# Mutating a nanobody against Staphylococcus ComK

The target is the competence protein ComK from Staphylococcus, possibly one domain of it.

Target sequence: MTPIAKLLYFKSVIGPENLTISQFTTHQFTYPSTINNTLHYFLETHQKSYTLQIKQARQILKIRKFVPIYVKKDIILFPLKTQRAPIQYYINAHMITGLKSQGPQTIIFFENGFHITN

Starting nanobody, numbered sequentially along the chain: EVQLQASGGGLVQAGGSLRLSCAASGSIFNYFRMAWYRQSPGKERELVAKSIFGFTYYADSVKGRFTISNDAAKNTVDLQMNSLKPEDTAVYYCNAFSLAKRGGGLDLSDVWGQGTQVTVSS

All structures and binding outcomes here come from computation, with no experimental measurement behind them.

## Mutant 1

Q: What follows from mutating the binder from I to V at position 52 and R to Y at position 102?

A: Computed binding holds level, and the starting design remains the baseline. In CDR2, the smaller valine still meets target I76 and A93 but gives up H94, while binder F53 reaches A93. In CDR3, Y102 finds no lasting partner, and binder K101 leaves target F66.

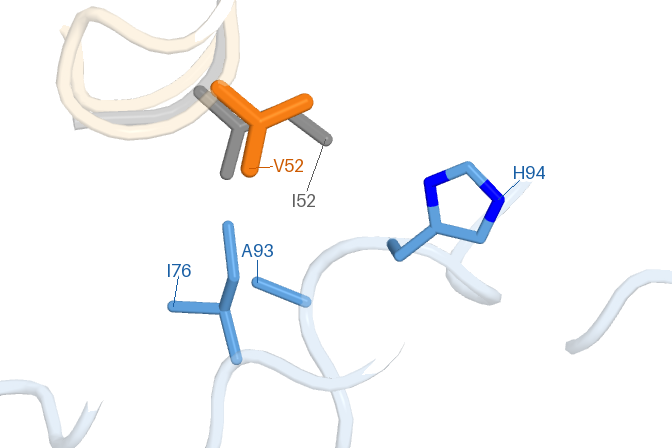
I to V at position 52 beside target I76, A93 and H94, with the old side chain gray, the new one orange and target residues blue. Dashes in these pictures mark polar contacts in a single prediction; the discussion ignores those that don't recur across predictions.

## Mutant 2

Q: What about T to L at position 56, in CDR2?

A: The modelled interface deteriorates. Threonine only grazes target K73 and leucine makes no stable contact, so the contacts do not explain the loss.

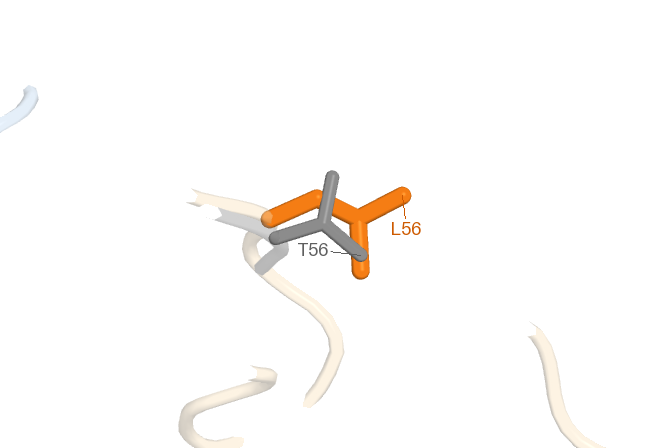
T to L at position 56, with no target residue near enough to draw.

## Mutant 3

Q: How does D to L at position 110, in CDR3, fare?

A: It is predicted to destabilize the complex greatly. Aspartate lies against target L99 and hydrogen-bonds to its backbone. Leucine's side chain cannot form that bond, suggesting a lost anchor, although the mutant's placement is too uncertain to interpret.

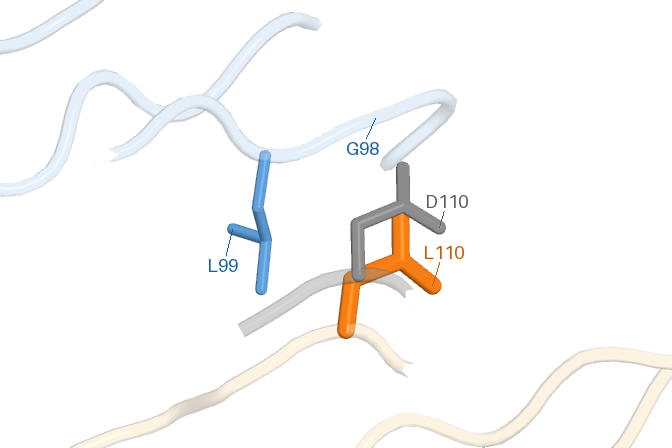
D to L at position 110, near target G98 and L99.

## Mutant 4

Q: What does R to K at position 33, in CDR1, do?

A: Computed binding goes down. Arginine only brushes target I96, whereas lysine hydrogen-bonds to its backbone. However, binder L108 loses its backbone hydrogen bond to target T106, which may outweigh the gain.

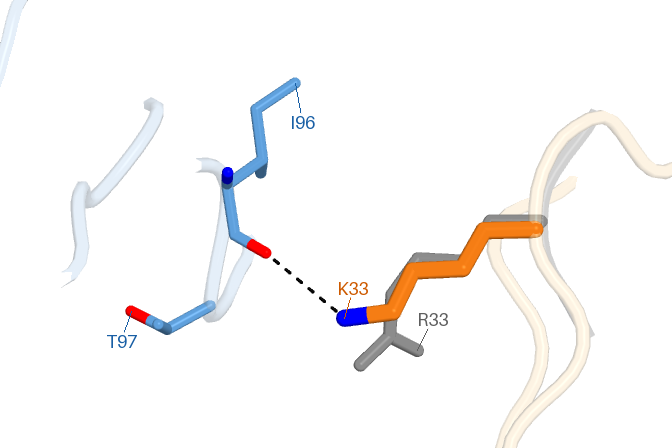
R to K at position 33, near target I96 and T97.

## Mutant 5

Q: What happens with K to D at position 101, in CDR3?

A: The modelled interface improves, and this becomes the baseline. Aspartate keeps the contact with target F66 and adds a salt bridge to target K65, probably suiting that positive neighbor better than another lysine. Binder F32 also gains contact with target F78.

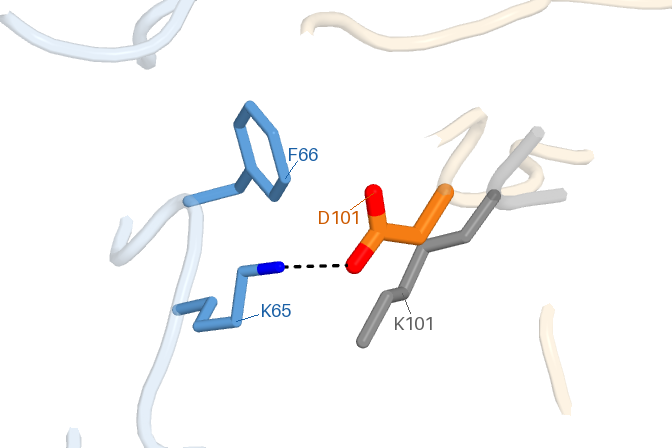
K to D at position 101, near target K65 and F66.

## Mutant 6

Q: How do F to M at position 97 and A to S at position 100 fare together?

A: This CDR3 pair comes out behind in the prediction. Methionine covers target I96, G98 and L99 as phenylalanine does, and position 100 stays without a steady partner. Binder L106 gains target L80, but binder D110 loses its hydrogen bond to target L99, a possible cause that cannot be assigned to either mutation.

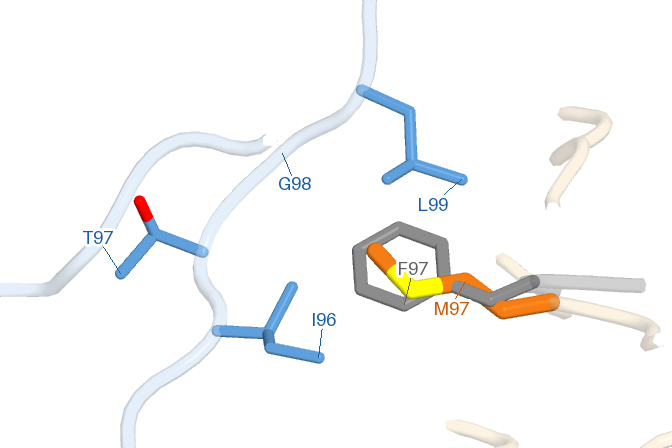
F to M at position 97, near target I96, T97, G98 and L99.

## Mutant 7

Q: What comes of L to E at position 108, in CDR3?

A: The mutation is predicted to destabilize the complex. Leucine rests against target L99, T106 and I108. Glutamate hydrogen-bonds to target T106 and, through its backbone, to S101, but abandons L99 and I108. Even with a new salt bridge between binder K50 and target E111, polar gains apparently cannot replace that hydrophobic packing.

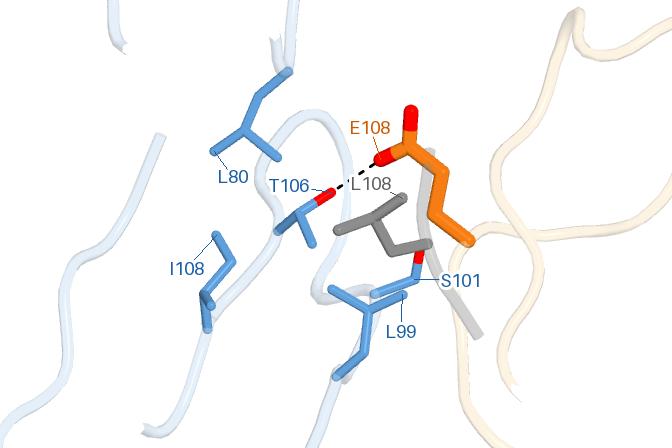
L to E at position 108, near target L80, L99, S101, T106 and I108.

## Mutant 8

Q: And Y to L at position 57, in CDR2?

A: Computed binding drops. Tyrosine lies against target K73 and H94 and hydrogen-bonds to the K73 backbone. Leucine only touches K73, so its shorter reach and lack of a polar tip are likely costs.

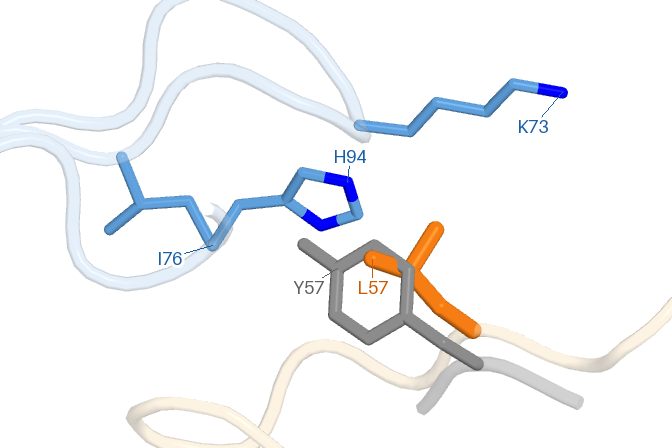
Y to L at position 57, near target K73, I76 and H94.

## Mutant 9

Q: What is the effect of L to T at position 106 with S to A at position 109?

A: This CDR3 pair is predicted to stabilize the complex and is carried forward. Threonine keeps target F66, trades F78 for L80 and shifts the backbone pairing from L80 to K81. Its hydroxyl, which leucine lacks, bonds to target N118 and the K81 backbone.

Binder G104 gains a backbone bond to target K81, and binder L108 takes up target F78 and L80. Position 109 only skims target L99 either way, so threonine looks the likelier contributor, though it is not tested alone.

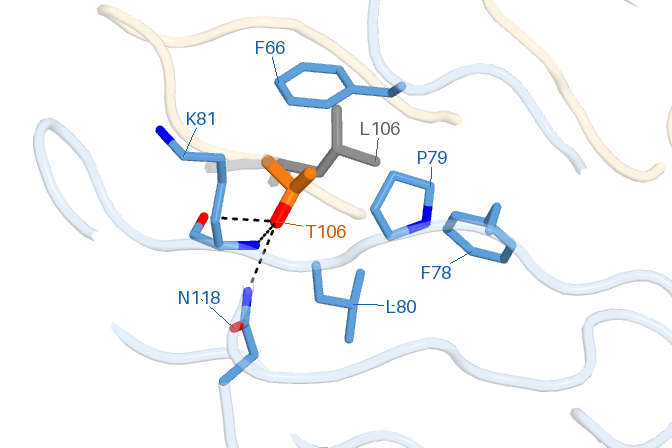
L to T at position 106, near target F66, F78, P79, L80, K81 and N118.

## Mutant 10

Q: What does F to M at position 97 do by itself?

A: The modelled interface deteriorates sharply. Methionine retains target I96, G98 and L99 but loses T97. Binder F32, F53 and T106 also lose their respective links to target A93, F78 and N118. In this baseline, the rigid ring may help seat the surrounding loops.

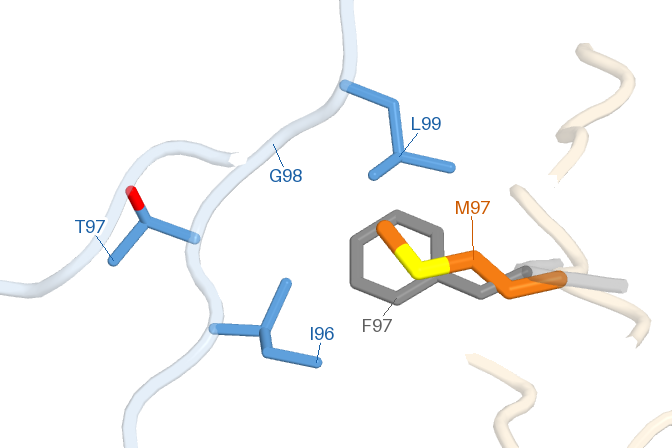
F to M at position 97, near target I96, T97, G98 and L99.

## Mutant 11

Q: What about A to S at position 100 with D to E at position 110?

A: The pair comes out ahead in the prediction, making a new baseline. Serine grazes target F66 as alanine does, and glutamate preserves both the contact with target L99 and the hydrogen bond to its backbone. The longer acid might reach more comfortably, but these unchanged contacts neither explain the gain nor identify its source.

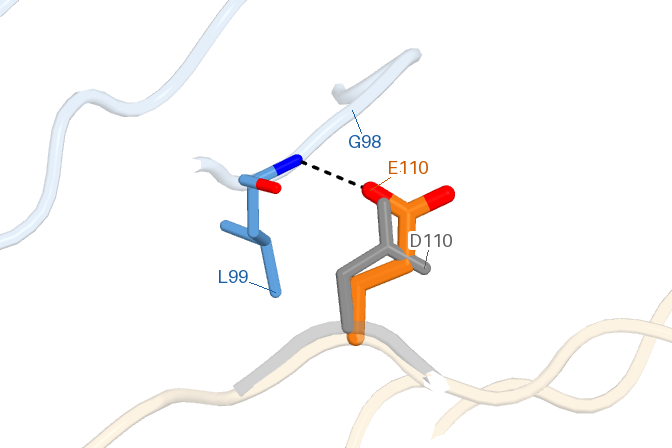
D to E at position 110, near target G98 and L99.

## Mutant 12

Q: How do N to I at position 30 and G to S at position 105 fare?

A: Computed binding goes down. Position 30, in CDR1, has no steady partner either way, and position 105, in CDR3, still only brushes the target around F66 and K81. Binder R102 and G104 lose backbone bonds to target Q83 and K81, and binder L108 leaves target F78. Replacing flexible glycine may reshape the loop, but neither mutation is isolated.

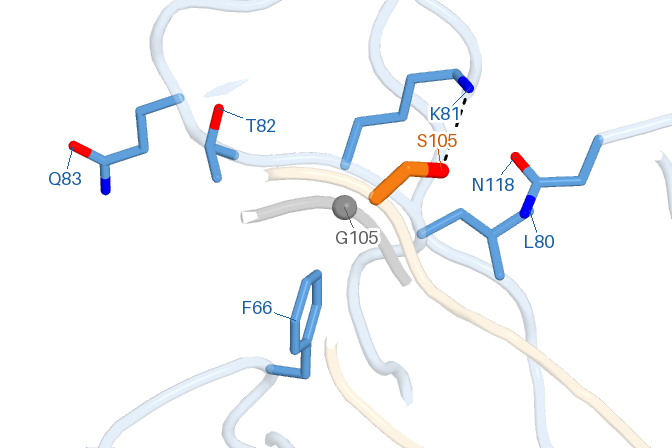
G to S at position 105, near target F66, L80, K81, T82, Q83 and N118.

## Mutant 13

Q: What if F to V at position 55 accompanies G to S at position 105?

A: The prediction is essentially unchanged, so the baseline stays. In CDR2, valine keeps target Y70 and I76 and adds K73, suggesting that a ring is dispensable here. Serine hydrogen-bonds to the target's Q83 backbone, perhaps offsetting the backbone bonds that binder R102 and G104 again lose.

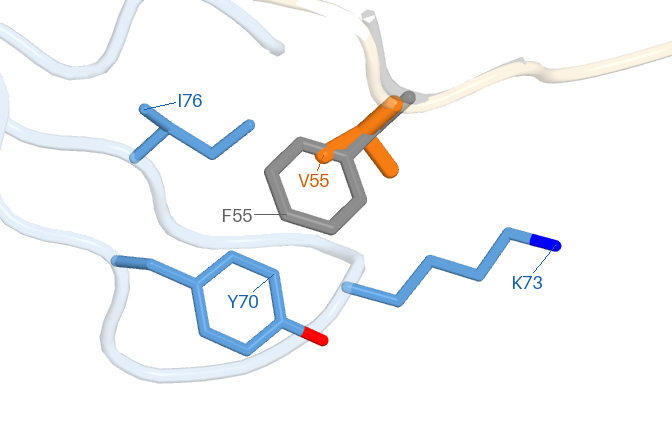
F to V at position 55, near target Y70, K73 and I76.

## Mutant 14

Q: What follows from Y to R at position 57 with F to M at position 97?

A: This mutant falls far behind in the prediction. Arginine reproduces tyrosine's contacts with target K73 and H94, hydrogen bond included, and methionine keeps target I96, G98 and L99. Binder R102 loses its bond to target Q83, which hardly explains so large a drop. Positive charge beside target K73 might contribute, as might the missing ring at 97.

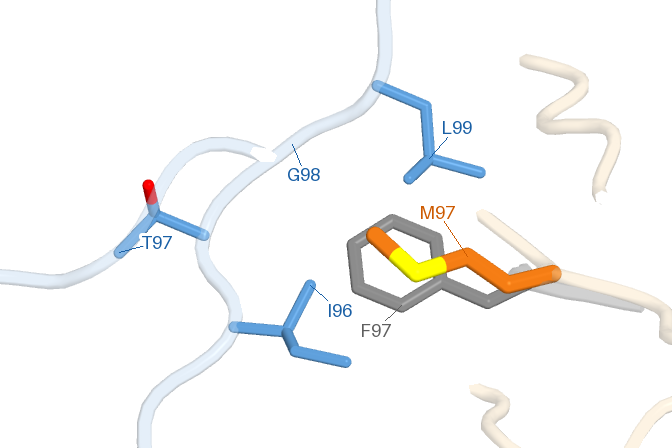
F to M at position 97, near target I96, T97, G98 and L99.

## Mutant 15

Q: What about T to W at position 106 with E to V at position 110?

A: Computed binding falls steeply. Bulky tryptophan touches target F66 and P79 but gives up L80 and the hydrogen bonds to K81. Valine still meets target L99 but cannot bond to its backbone. Each removes a polar anchor, so either could be responsible.

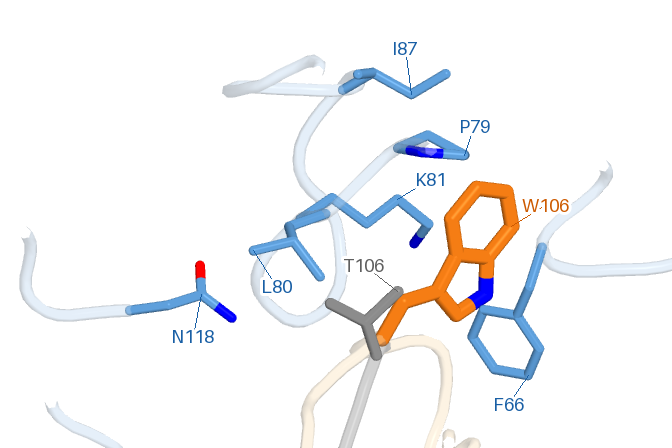
T to W at position 106, near target F66, P79, L80, K81, I87 and N118.

## Mutant 16

Q: How does I to V at position 52 combine with G to S at position 105?

A: The modelled interface is about as good as the baseline, which is kept. Valine again drops target H94 while binder F53 picks up target A93. Serine only skims target F66 and K81. The backbone bonds of binder R102 and G104 disappear again, so losing them need not be costly.

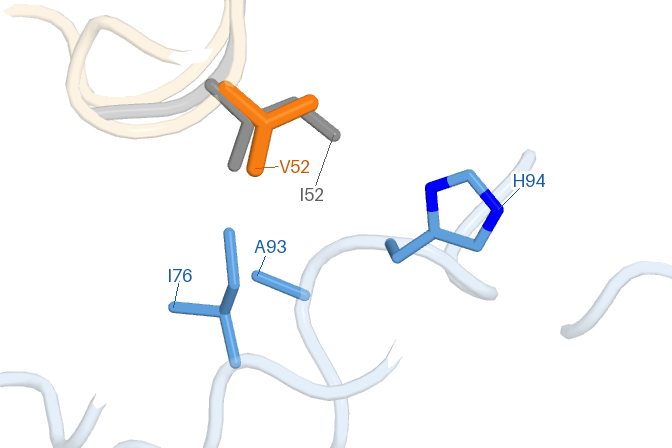
I to V at position 52, near target I76, A93 and H94.

## Mutant 17

Q: What happens with N to I at position 30 and F to M at position 97?

A: Computed binding stays about level, and the baseline stands. Position 30 still has no steady partner, while methionine keeps target I96, G98 and L99. No contacts vanish elsewhere, unlike in earlier M97 mutants, so methionine's cost may depend on whether its surroundings shift.

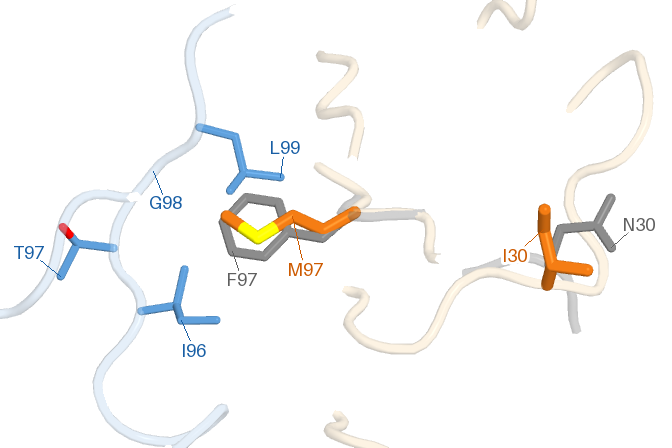
F to M at position 97 and N to I at position 30, with target I96, T97, G98 and L99.

## The overall best design

Mutant 11 is the best, far ahead of the start in predicted binding and with a confidently modelled interface. It carries S100, D101, T106, A109 and E110, all in CDR3.

Final sequence: EVQLQASGGGLVQAGGSLRLSCAASGSIFNYFRMAWYRQSPGKERELVAKSIFGFTYYADSVKGRFTISNDAAKNTVDLQMNSLKPEDTAVYYCNAFSLSDRGGGTDLAEVWGQGTQVTVSS

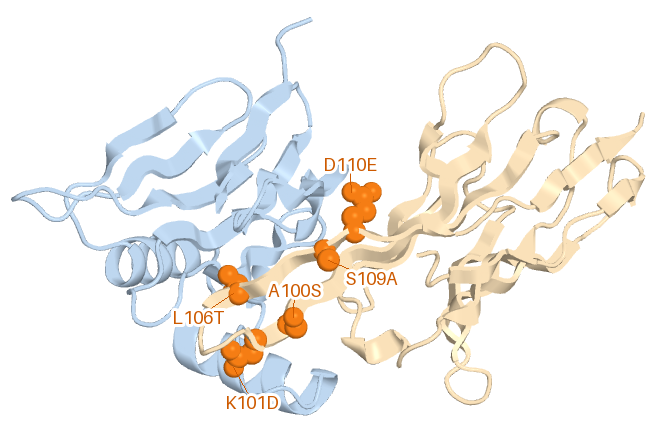
The final complex, with the target pale blue, the binder pale orange and side chains that differ from the start as orange spheres.

## What this target wants

In CDR3, the predictions favor an acid at binder position 101, facing target K65, and another at 110, bonding to the target's L99 backbone. They favor small, polar threonine at 106 beside target K81, leucine at 108 against target F78, L80, L99 and I108, and phenylalanine at 97 over target I96 to L99.

In CDR2, they favor tyrosine at 57 for target K73 and H94. Binder F32, I52, F53 and F55 cover the largely hydrophobic surface around target Y70, I76, F78 and A93, with valine apparently tolerated at 52 or 55.

The predictions argue against hydrophobic residues at 110, glutamate at 108, leucine at 56 or 57, lysine at 33 and, usually, methionine at 97. Tryptophan at 106 and arginine at 57 are suspect, though each is seen only alongside another mutation.